Mutations in a nanobody designed against a PqqD family protein

The target, a PqqD family protein from the Terrabacteria group, possibly one domain of it: MVSMRVSLPADVLVRRLKTESVLLSLRSEQYFGLDAVGTRMWEVLTTSESVEAACTLLLGEYDVEAAVLRQDALNLIAELVRHGLLETSDE

The starting design, a 122-residue nanobody (VHH): QVQLVESGGGSAQPGGSLRLSCAVSGSFYVILEMGWFRQAPGKQRELVARINIFLDTINYADSVKGRFTISRDNGWNTVYLQSNSLKPEDSAVYYCNVKALRSPGSPAEDYWGQGTQVTVSS

Backbone model:
């Protein structure tokens, strides 16, 4: 199975608003807001060696079924990739 | 939805001043940029002044630097354009613009006012 990793593109800026955040792509000039849960998922996704490792860590932080968490993470990744705010790679 | 209402337009003599205001209301989560654009007959709409709240910067078109000042109130619900030393070439419809997030988990969108006419006599 190919393990997916996500990374923050060099031309994306992040600003925290307490527990929430706003992302800006300097390339596309698109802004995207993340609530507290989305901000934490983004942080763990971008600092973990894989999406699977990130989900394992997040399951320790949130009381949610593993399948639901994985789908939420994949949905967030897809949305942010579509706006040029994340990149994916196979490792 | 988000509404933008401009006021303060009108006629002025060369060298005069006008203060434009834009009241911003409606459902939004965070305002990221606020600004003024203008469009004269037969020309394309152009940036006049912009406050970028995210980057903490202010930008002016070269044609208005030193004469126009953009500002906002502390509540982020009104943006102003103080337009001094007006010239006939400043005559245009002035449009307020806001870039804002409506909610978390969504991209930001642009909102525009209906415009207010500024006419500087020859």
């Amino acid at each position: 199975m190919v393990s997916m990793r996500v990374s923050l593109p060099a031309d994306v800026l992040v600003r925290r608003l307490k527990t929430e955040s706003v992302l800006l792509s300097l390339r596309s000039e698109q802004y995207f807001g993340l609530d507290a849960v989305g901000t934490r998922m983004w942080e763990v996704l971008t600092t973990s060696e894989s999406v699977e490792a990130a989900c394992t860590l997040l399951l320790g932080e949130y009381d949610v079924e593993a399948a639901v968490l994985r789908q939420d993470a994949l949905n967030l990744i897809a949305e942010l990739v579509r706006h040029g705010l994340l990149e994916t790679s196979d490792e | 939805q988000v509404q933008l209402v401009e006021s303060g337009g009108g006629s002025a003599q060369p060298g005069g001043s006008l203060r434009l205001s834009c009241a911003v209301s409606g459902s939004f989560y965070v305002i990221l940029e606020m600004g003024w654009f203008r469009q004269a007959p037969g020309k394309q709409r152009e940036l006049v002044a912009r406050i970028n709240i995210f980057l903490d910067t202010i930008n002016y078109a070269d044609s208005v630097k030193g004469r126009f000042t953009i500002s906002r109130d502390n509540g982020w619900n009104t943006v102003y354009l103080q337009s001094n030393s007006l010239k006939p070439e400043d005559s245009a419809v002035y449009y307020c613009n806001v870039k804002a997030l409506r909610s978390p988990g969504s991209p930001a969108e642009d909102y525009w006012g209906q415009g207010t006419q500024v006419t500087v006599s020859s």

The site lay mainly on the target's strands, from Leu13 to Leu34, and extended to Asp35 in a loop and His83 in a helix. Target Tyr31 was surrounded by side chains from all three binder CDRs, while the backbone of CDR3 hydrogen-bonded to that of target Tyr31 and Gly33. Residues are numbered sequentially along each chain, not by an antibody scheme.

All the structures and outcomes here were computed predictions, and none was measured in an experiment. Each trial made one mutation in the parent sequence, meaning the best design up to that point.

The first trial, p.Ser106Tyr in CDR3, ranked about level with the parent sequence. Serine and tyrosine made the same backbone hydrogen bond to target Gly33, and the ring found no contact of its own. A backbone bond from binder Ile53 to target Arg15 disappeared without evident cost.

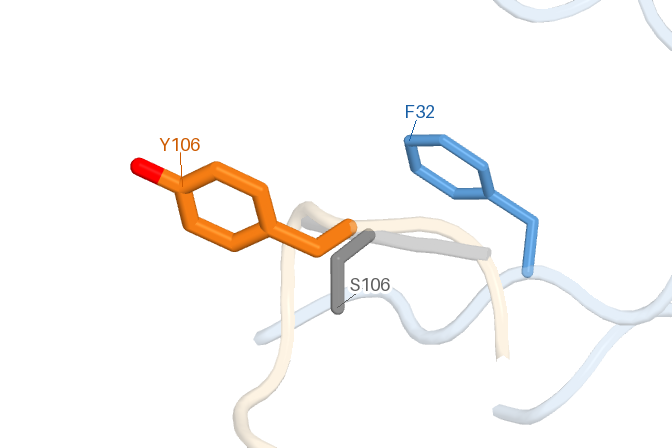
The p.Ser106Tyr mutation near target Phe32, with the old side chain gray, the new one orange and target residues blue. These views use one predicted model apiece and draw its polar contacts as dashes; the discussion ignores those that don't recur across predictions.

In trial 2, p.Lys99Arg in CDR3 was predicted to be harmless but no help. Arginine lay against target Tyr31 as lysine had, and added a hydrogen bond to the backbone of target Glu29. Such a bond competes with water, which may be why it brought no gain.

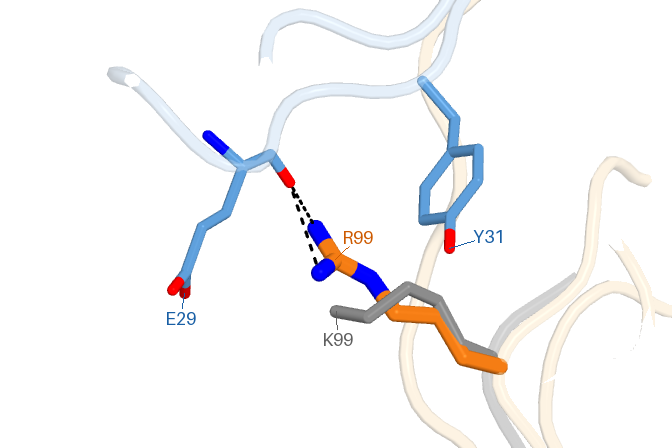
The p.Lys99Arg mutation with target Glu29 and Tyr31.

With p.Ser106Asp, trial 3 left the modelled interaction essentially unchanged. The backbone bond to target Gly33 survived the new negative charge. Nearby, binder Pro104 came into contact with target Glu20, and binder Leu101 lost touch with target Phe32.

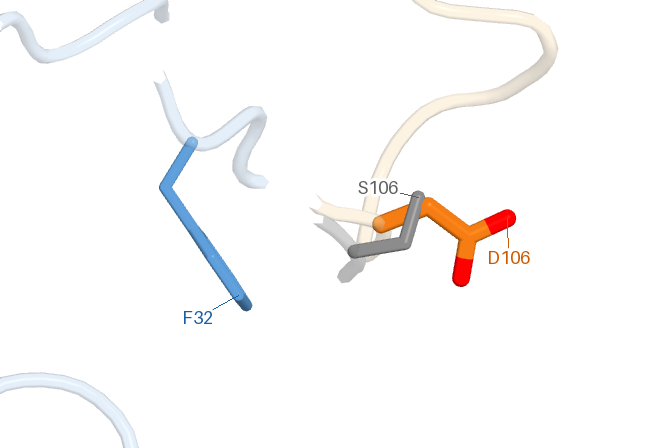
The p.Ser106Asp mutation near target Phe32.

Trial 4 introduced p.Pro104Leu in CDR3, which scored above the parent sequence. Proline had touched only target Asp35, whereas leucine also reached Glu20, Gly33 and Leu34. The longer hydrophobic side chain probably covered more of this surface, enough to outweigh the loss of binder Tyr29's packing against target Glu20, Leu101's contact with target Phe32, and Ile53's bond to target Arg15. Leu104 was carried forward.

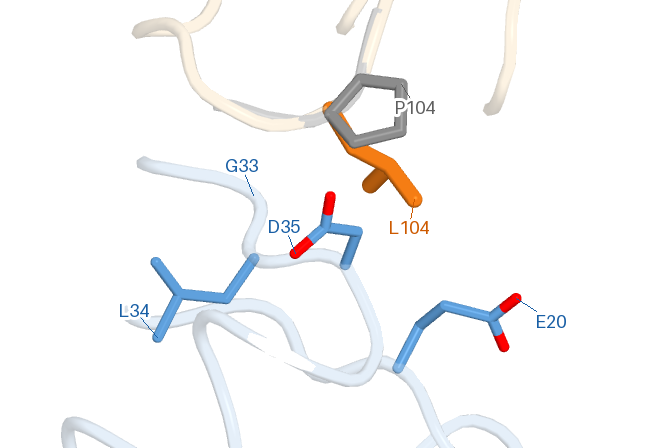
The p.Pro104Leu mutation with target Glu20, Gly33, Leu34 and Asp35.

The CDR1 mutation p.Glu33Ala, in trial 5, was expected to reduce affinity. Glutamate had both rested against target Tyr31 and hydrogen-bonded to it, as suits a carboxylate beside a tyrosine. Alanine, short and nonpolar, made no consistent contact with the target, so Glu33 stayed.

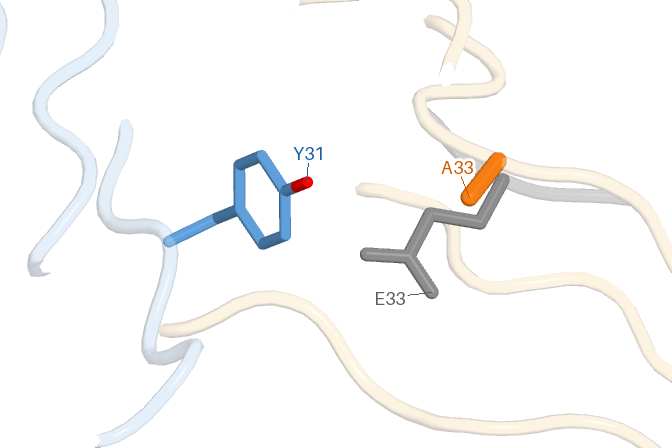
The p.Glu33Ala mutation with target Tyr31.

Next door, p.Leu32Ile ranked far worse than the parent sequence in trial 6. Isoleucine still touched target Tyr31, but binder Glu33 lost both its bond and its packing with that residue, and binder Ser106 lost its backbone bond to target Gly33. Leucine and isoleucine are the same size, so shape was the likely problem: a branch nearer the backbone may have unsettled the surrounding fit.

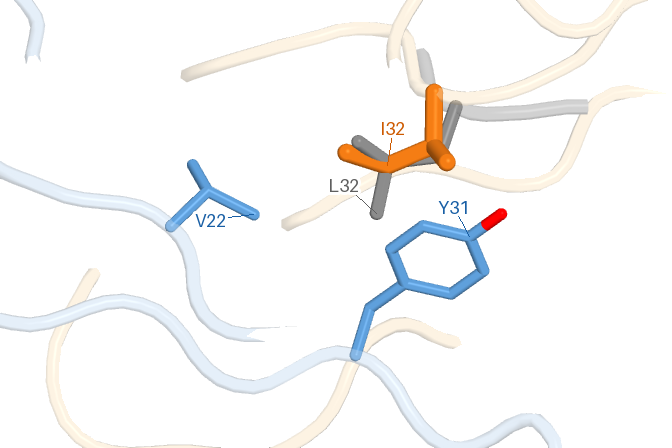
The p.Leu32Ile mutation with target Val22 and Tyr31.

Trial 7, p.Ser106Thr, scored much the same as the parent sequence, and the backbone bond to target Gly33 remained. Since aromatic, acidic and branched replacements had all been tolerated, position 106 appeared to work through its main chain. Serine was retained.

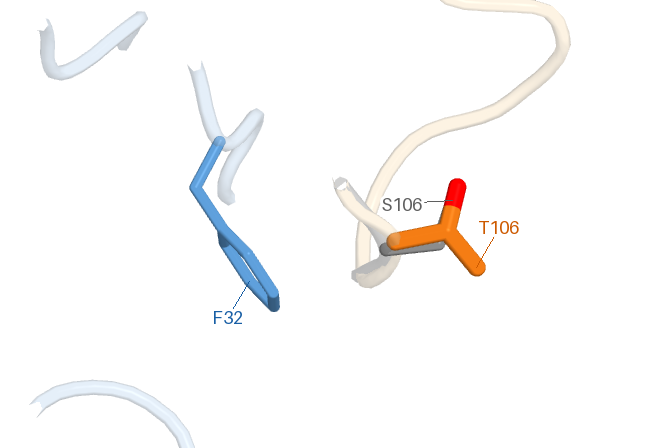
The p.Ser106Thr mutation near target Phe32.

In trial 8, p.Ala108Trp in CDR3 was predicted to be very harmful. Alanine had sat against target Tyr31, with a hydrogen bond joining their backbones. The tryptophan variant could not be placed reliably on the target, so its contacts were unknown. Most likely, backbones this close left no room for an indole ring.

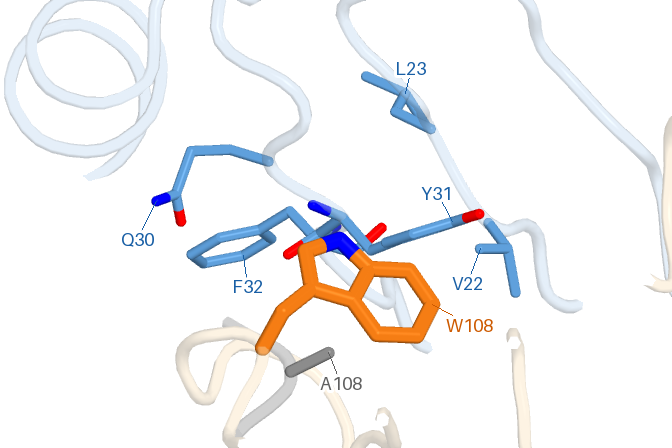
The p.Ala108Trp variant laid onto the earlier design's pose, with target Val22, Leu23, Gln30, Tyr31 and Phe32.

The modelled interaction got weaker with p.Phe54Trp, the CDR2 mutation of trial 9. Phenylalanine had nestled among target Leu13, Arg15, Val22, Leu24 and Tyr31, a largely hydrophobic patch, and made a backbone hydrogen bond to Arg15. Tryptophan kept the bond and most of those neighbours but lost Leu13, suggesting that the larger ring fitted less snugly.

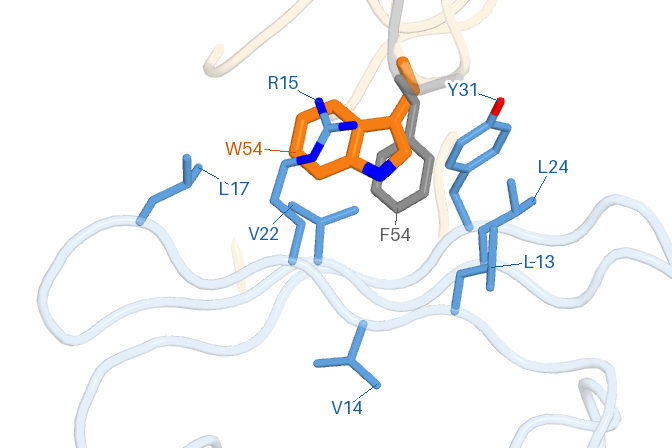
The p.Phe54Trp mutation with target Leu13, Val14, Arg15, Leu17, Val22, Leu24 and Tyr31.

Trial 10 made p.Gly105Ile in CDR3, and it scored below the parent sequence. Isoleucine kept glycine's backbone bond to target Gly33 and added contact with Asp35. Elsewhere, binder Leu32 reached target Val22, and binder Ile53 regained its bond to target Arg15. These gains did not explain the decline. The loop may have needed a backbone conformation that glycine adopts more easily.

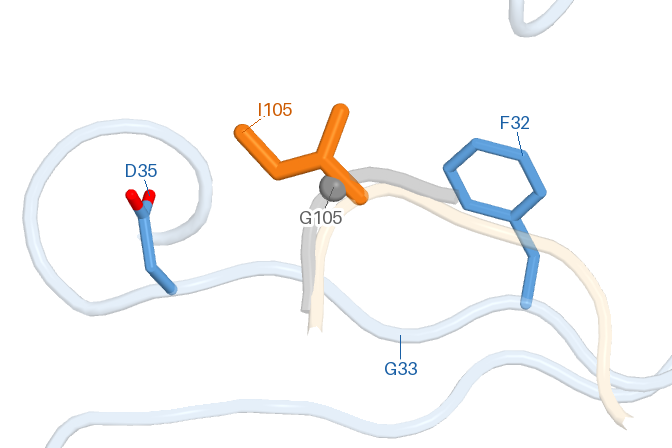
The p.Gly105Ile mutation with target Phe32, Gly33 and Asp35.

In trial 11, p.Ala108Val was expected to reduce affinity sharply. Valine still met target Tyr31, but the backbone bond that alanine had made was gone. So were binder Ser106's bond to target Gly33 and binder Leu101's contact with target Val22. Taken with the tryptophan result, this suggested that even modest extra bulk pushed CDR3 away from the target strand.

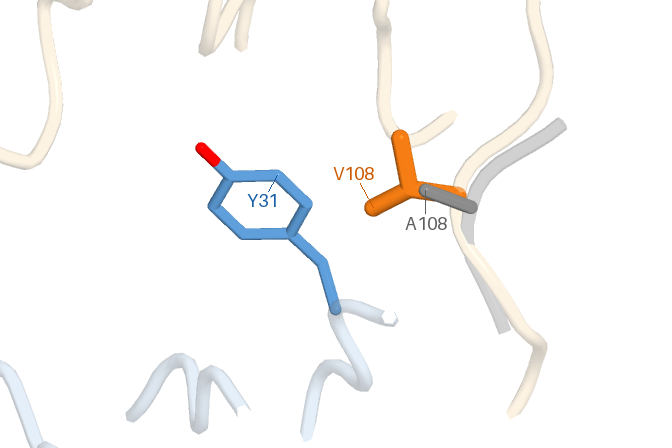
The p.Ala108Val mutation with target Tyr31.

Trial 12, p.Leu101Ile in CDR3, was predicted to be helpful. Leucine had contacted target Val22 and Gly33, while isoleucine kept Val22 and exchanged Gly33 for Phe32. Its shape may have suited these hydrophobic neighbours better, although the Phe32 contact did not persist in later modelling and was an uncertain explanation. Ile101 joined Leu104 in the parent sequence.

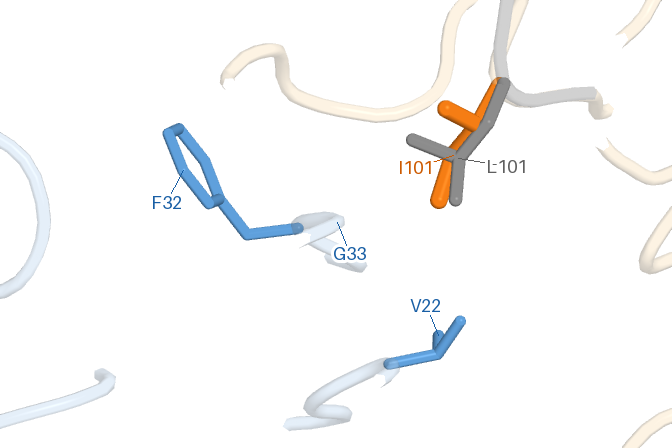
The p.Leu101Ile mutation with target Val22, Phe32 and Gly33.

The p.Phe54Asp variant of trial 13 ranked far worse, and no trustworthy bound arrangement emerged for it. Aspartate removed the ring that had covered target Leu13, Val22 and Leu24, and presumably brought a charge to a surface poorly able to accommodate it. The nearby positive charge of target Arg15 was evidently no rescue.

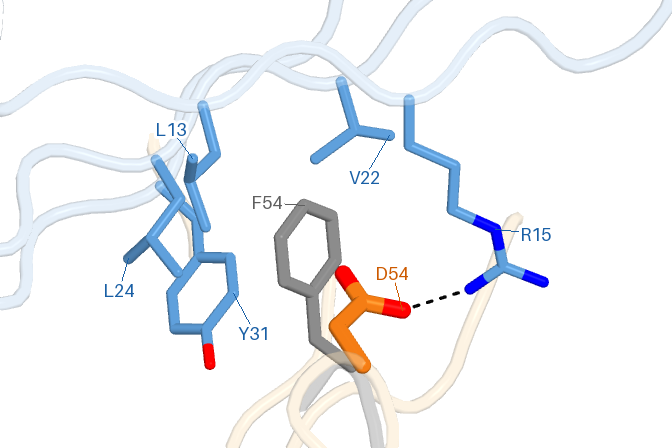
The p.Phe54Asp mutation with target Leu13, Arg15, Val22, Leu24 and Tyr31.

With p.Pro107Leu in CDR3, the modelled interaction got stronger in trial 14. Leucine kept proline's contacts with target Phe32 and His83 and extended to Gln30, and binder Tyr29 regained a hydrogen bond to target Glu20. As at position 104, a longer nonpolar side chain seemed to cover surface that the compact proline ring could not reach. Leu107 was carried forward.

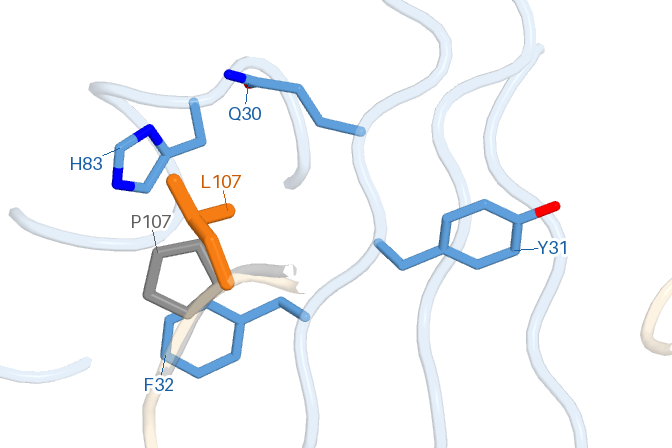
The p.Pro107Leu mutation with target Gln30, Tyr31, Phe32 and His83.

Trial 15 removed a CDR2 side chain with p.Ile53Gly, which was predicted to be neutral. Isoleucine's only link to the target had been the backbone bond to Arg15, and glycine made it too. The side chain apparently contributed little, but with nothing gained, Ile53 stayed.

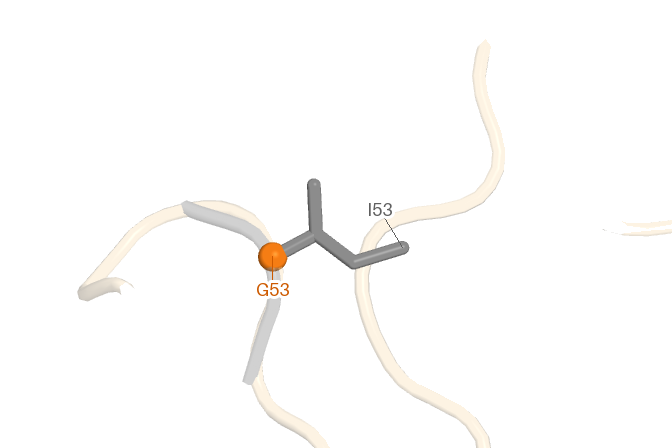
The p.Ile53Gly mutation, with no target residue close enough to be drawn.

In trial 16, p.Leu32Tyr in CDR1 scored far below the parent sequence. Tyrosine touched target Val22 and Tyr31, as leucine did in that design, and binder Leu55 gained a contact with target Leu26. The contacts therefore did not account for the drop. With isoleucine also poorly tolerated, this position probably required leucine's particular shape.

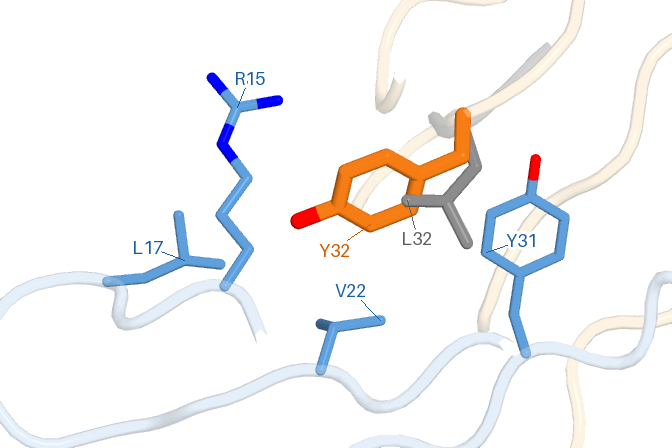
The p.Leu32Tyr mutation with target Arg15, Leu17, Val22 and Tyr31.

The best design overall came from trial 14 and combined p.Leu101Ile, p.Pro104Leu and p.Pro107Leu, all in CDR3. It ranked far better than the starting design, and its interface was predicted with confidence.

Its sequence: QVQLVESGGGSAQPGGSLRLSCAVSGSFYVILEMGWFRQAPGKQRELVARINIFLDTINYADSVKGRFTISRDNGWNTVYLQSNSLKPEDSAVYYCNVKAIRSLGSLAEDYWGQGTQVTVSS

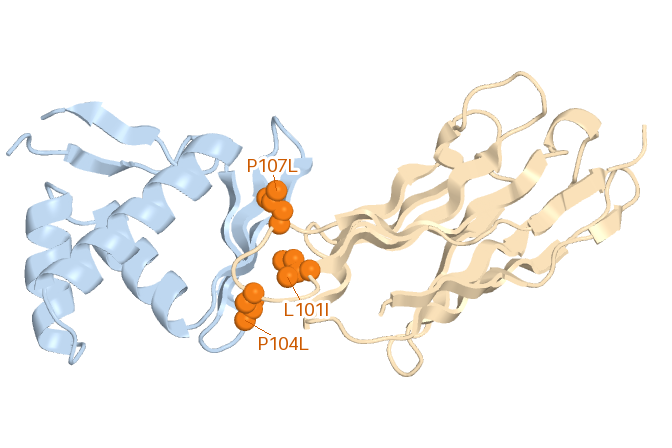
The whole final complex, with the target pale blue, the binder pale orange and the side chains that differ from the start as orange spheres.

The predictions favored a binder that enclosed target Tyr31 closely, with Leu32, Lys99 and Ala108 against it and Glu33 and Asn52 hydrogen-bonded to it. They favored phenylalanine at binder position 54 for the patch around target Leu13, Val22 and Leu24. In CDR3, they preferred glycine at 105 and alanine at 108, along the stretch of backbone bonded to target Gly33 and Tyr31. The predicted gains came from aliphatic side chains around that stretch: Ile101 against target Val22, Leu104 across target Glu20 and Gly33 to Asp35, and Leu107 against target Gln30, Phe32 and His83.

Binder positions 53 and 106, which acted through the backbone, tolerated the replacements tried, and 99 accepted either lysine or arginine. The changes to avoid, on these predictions, were added bulk at 105 or 108, a differently shaped side chain at 32, loss of the glutamate at 33, and a larger ring or a negative charge at 54.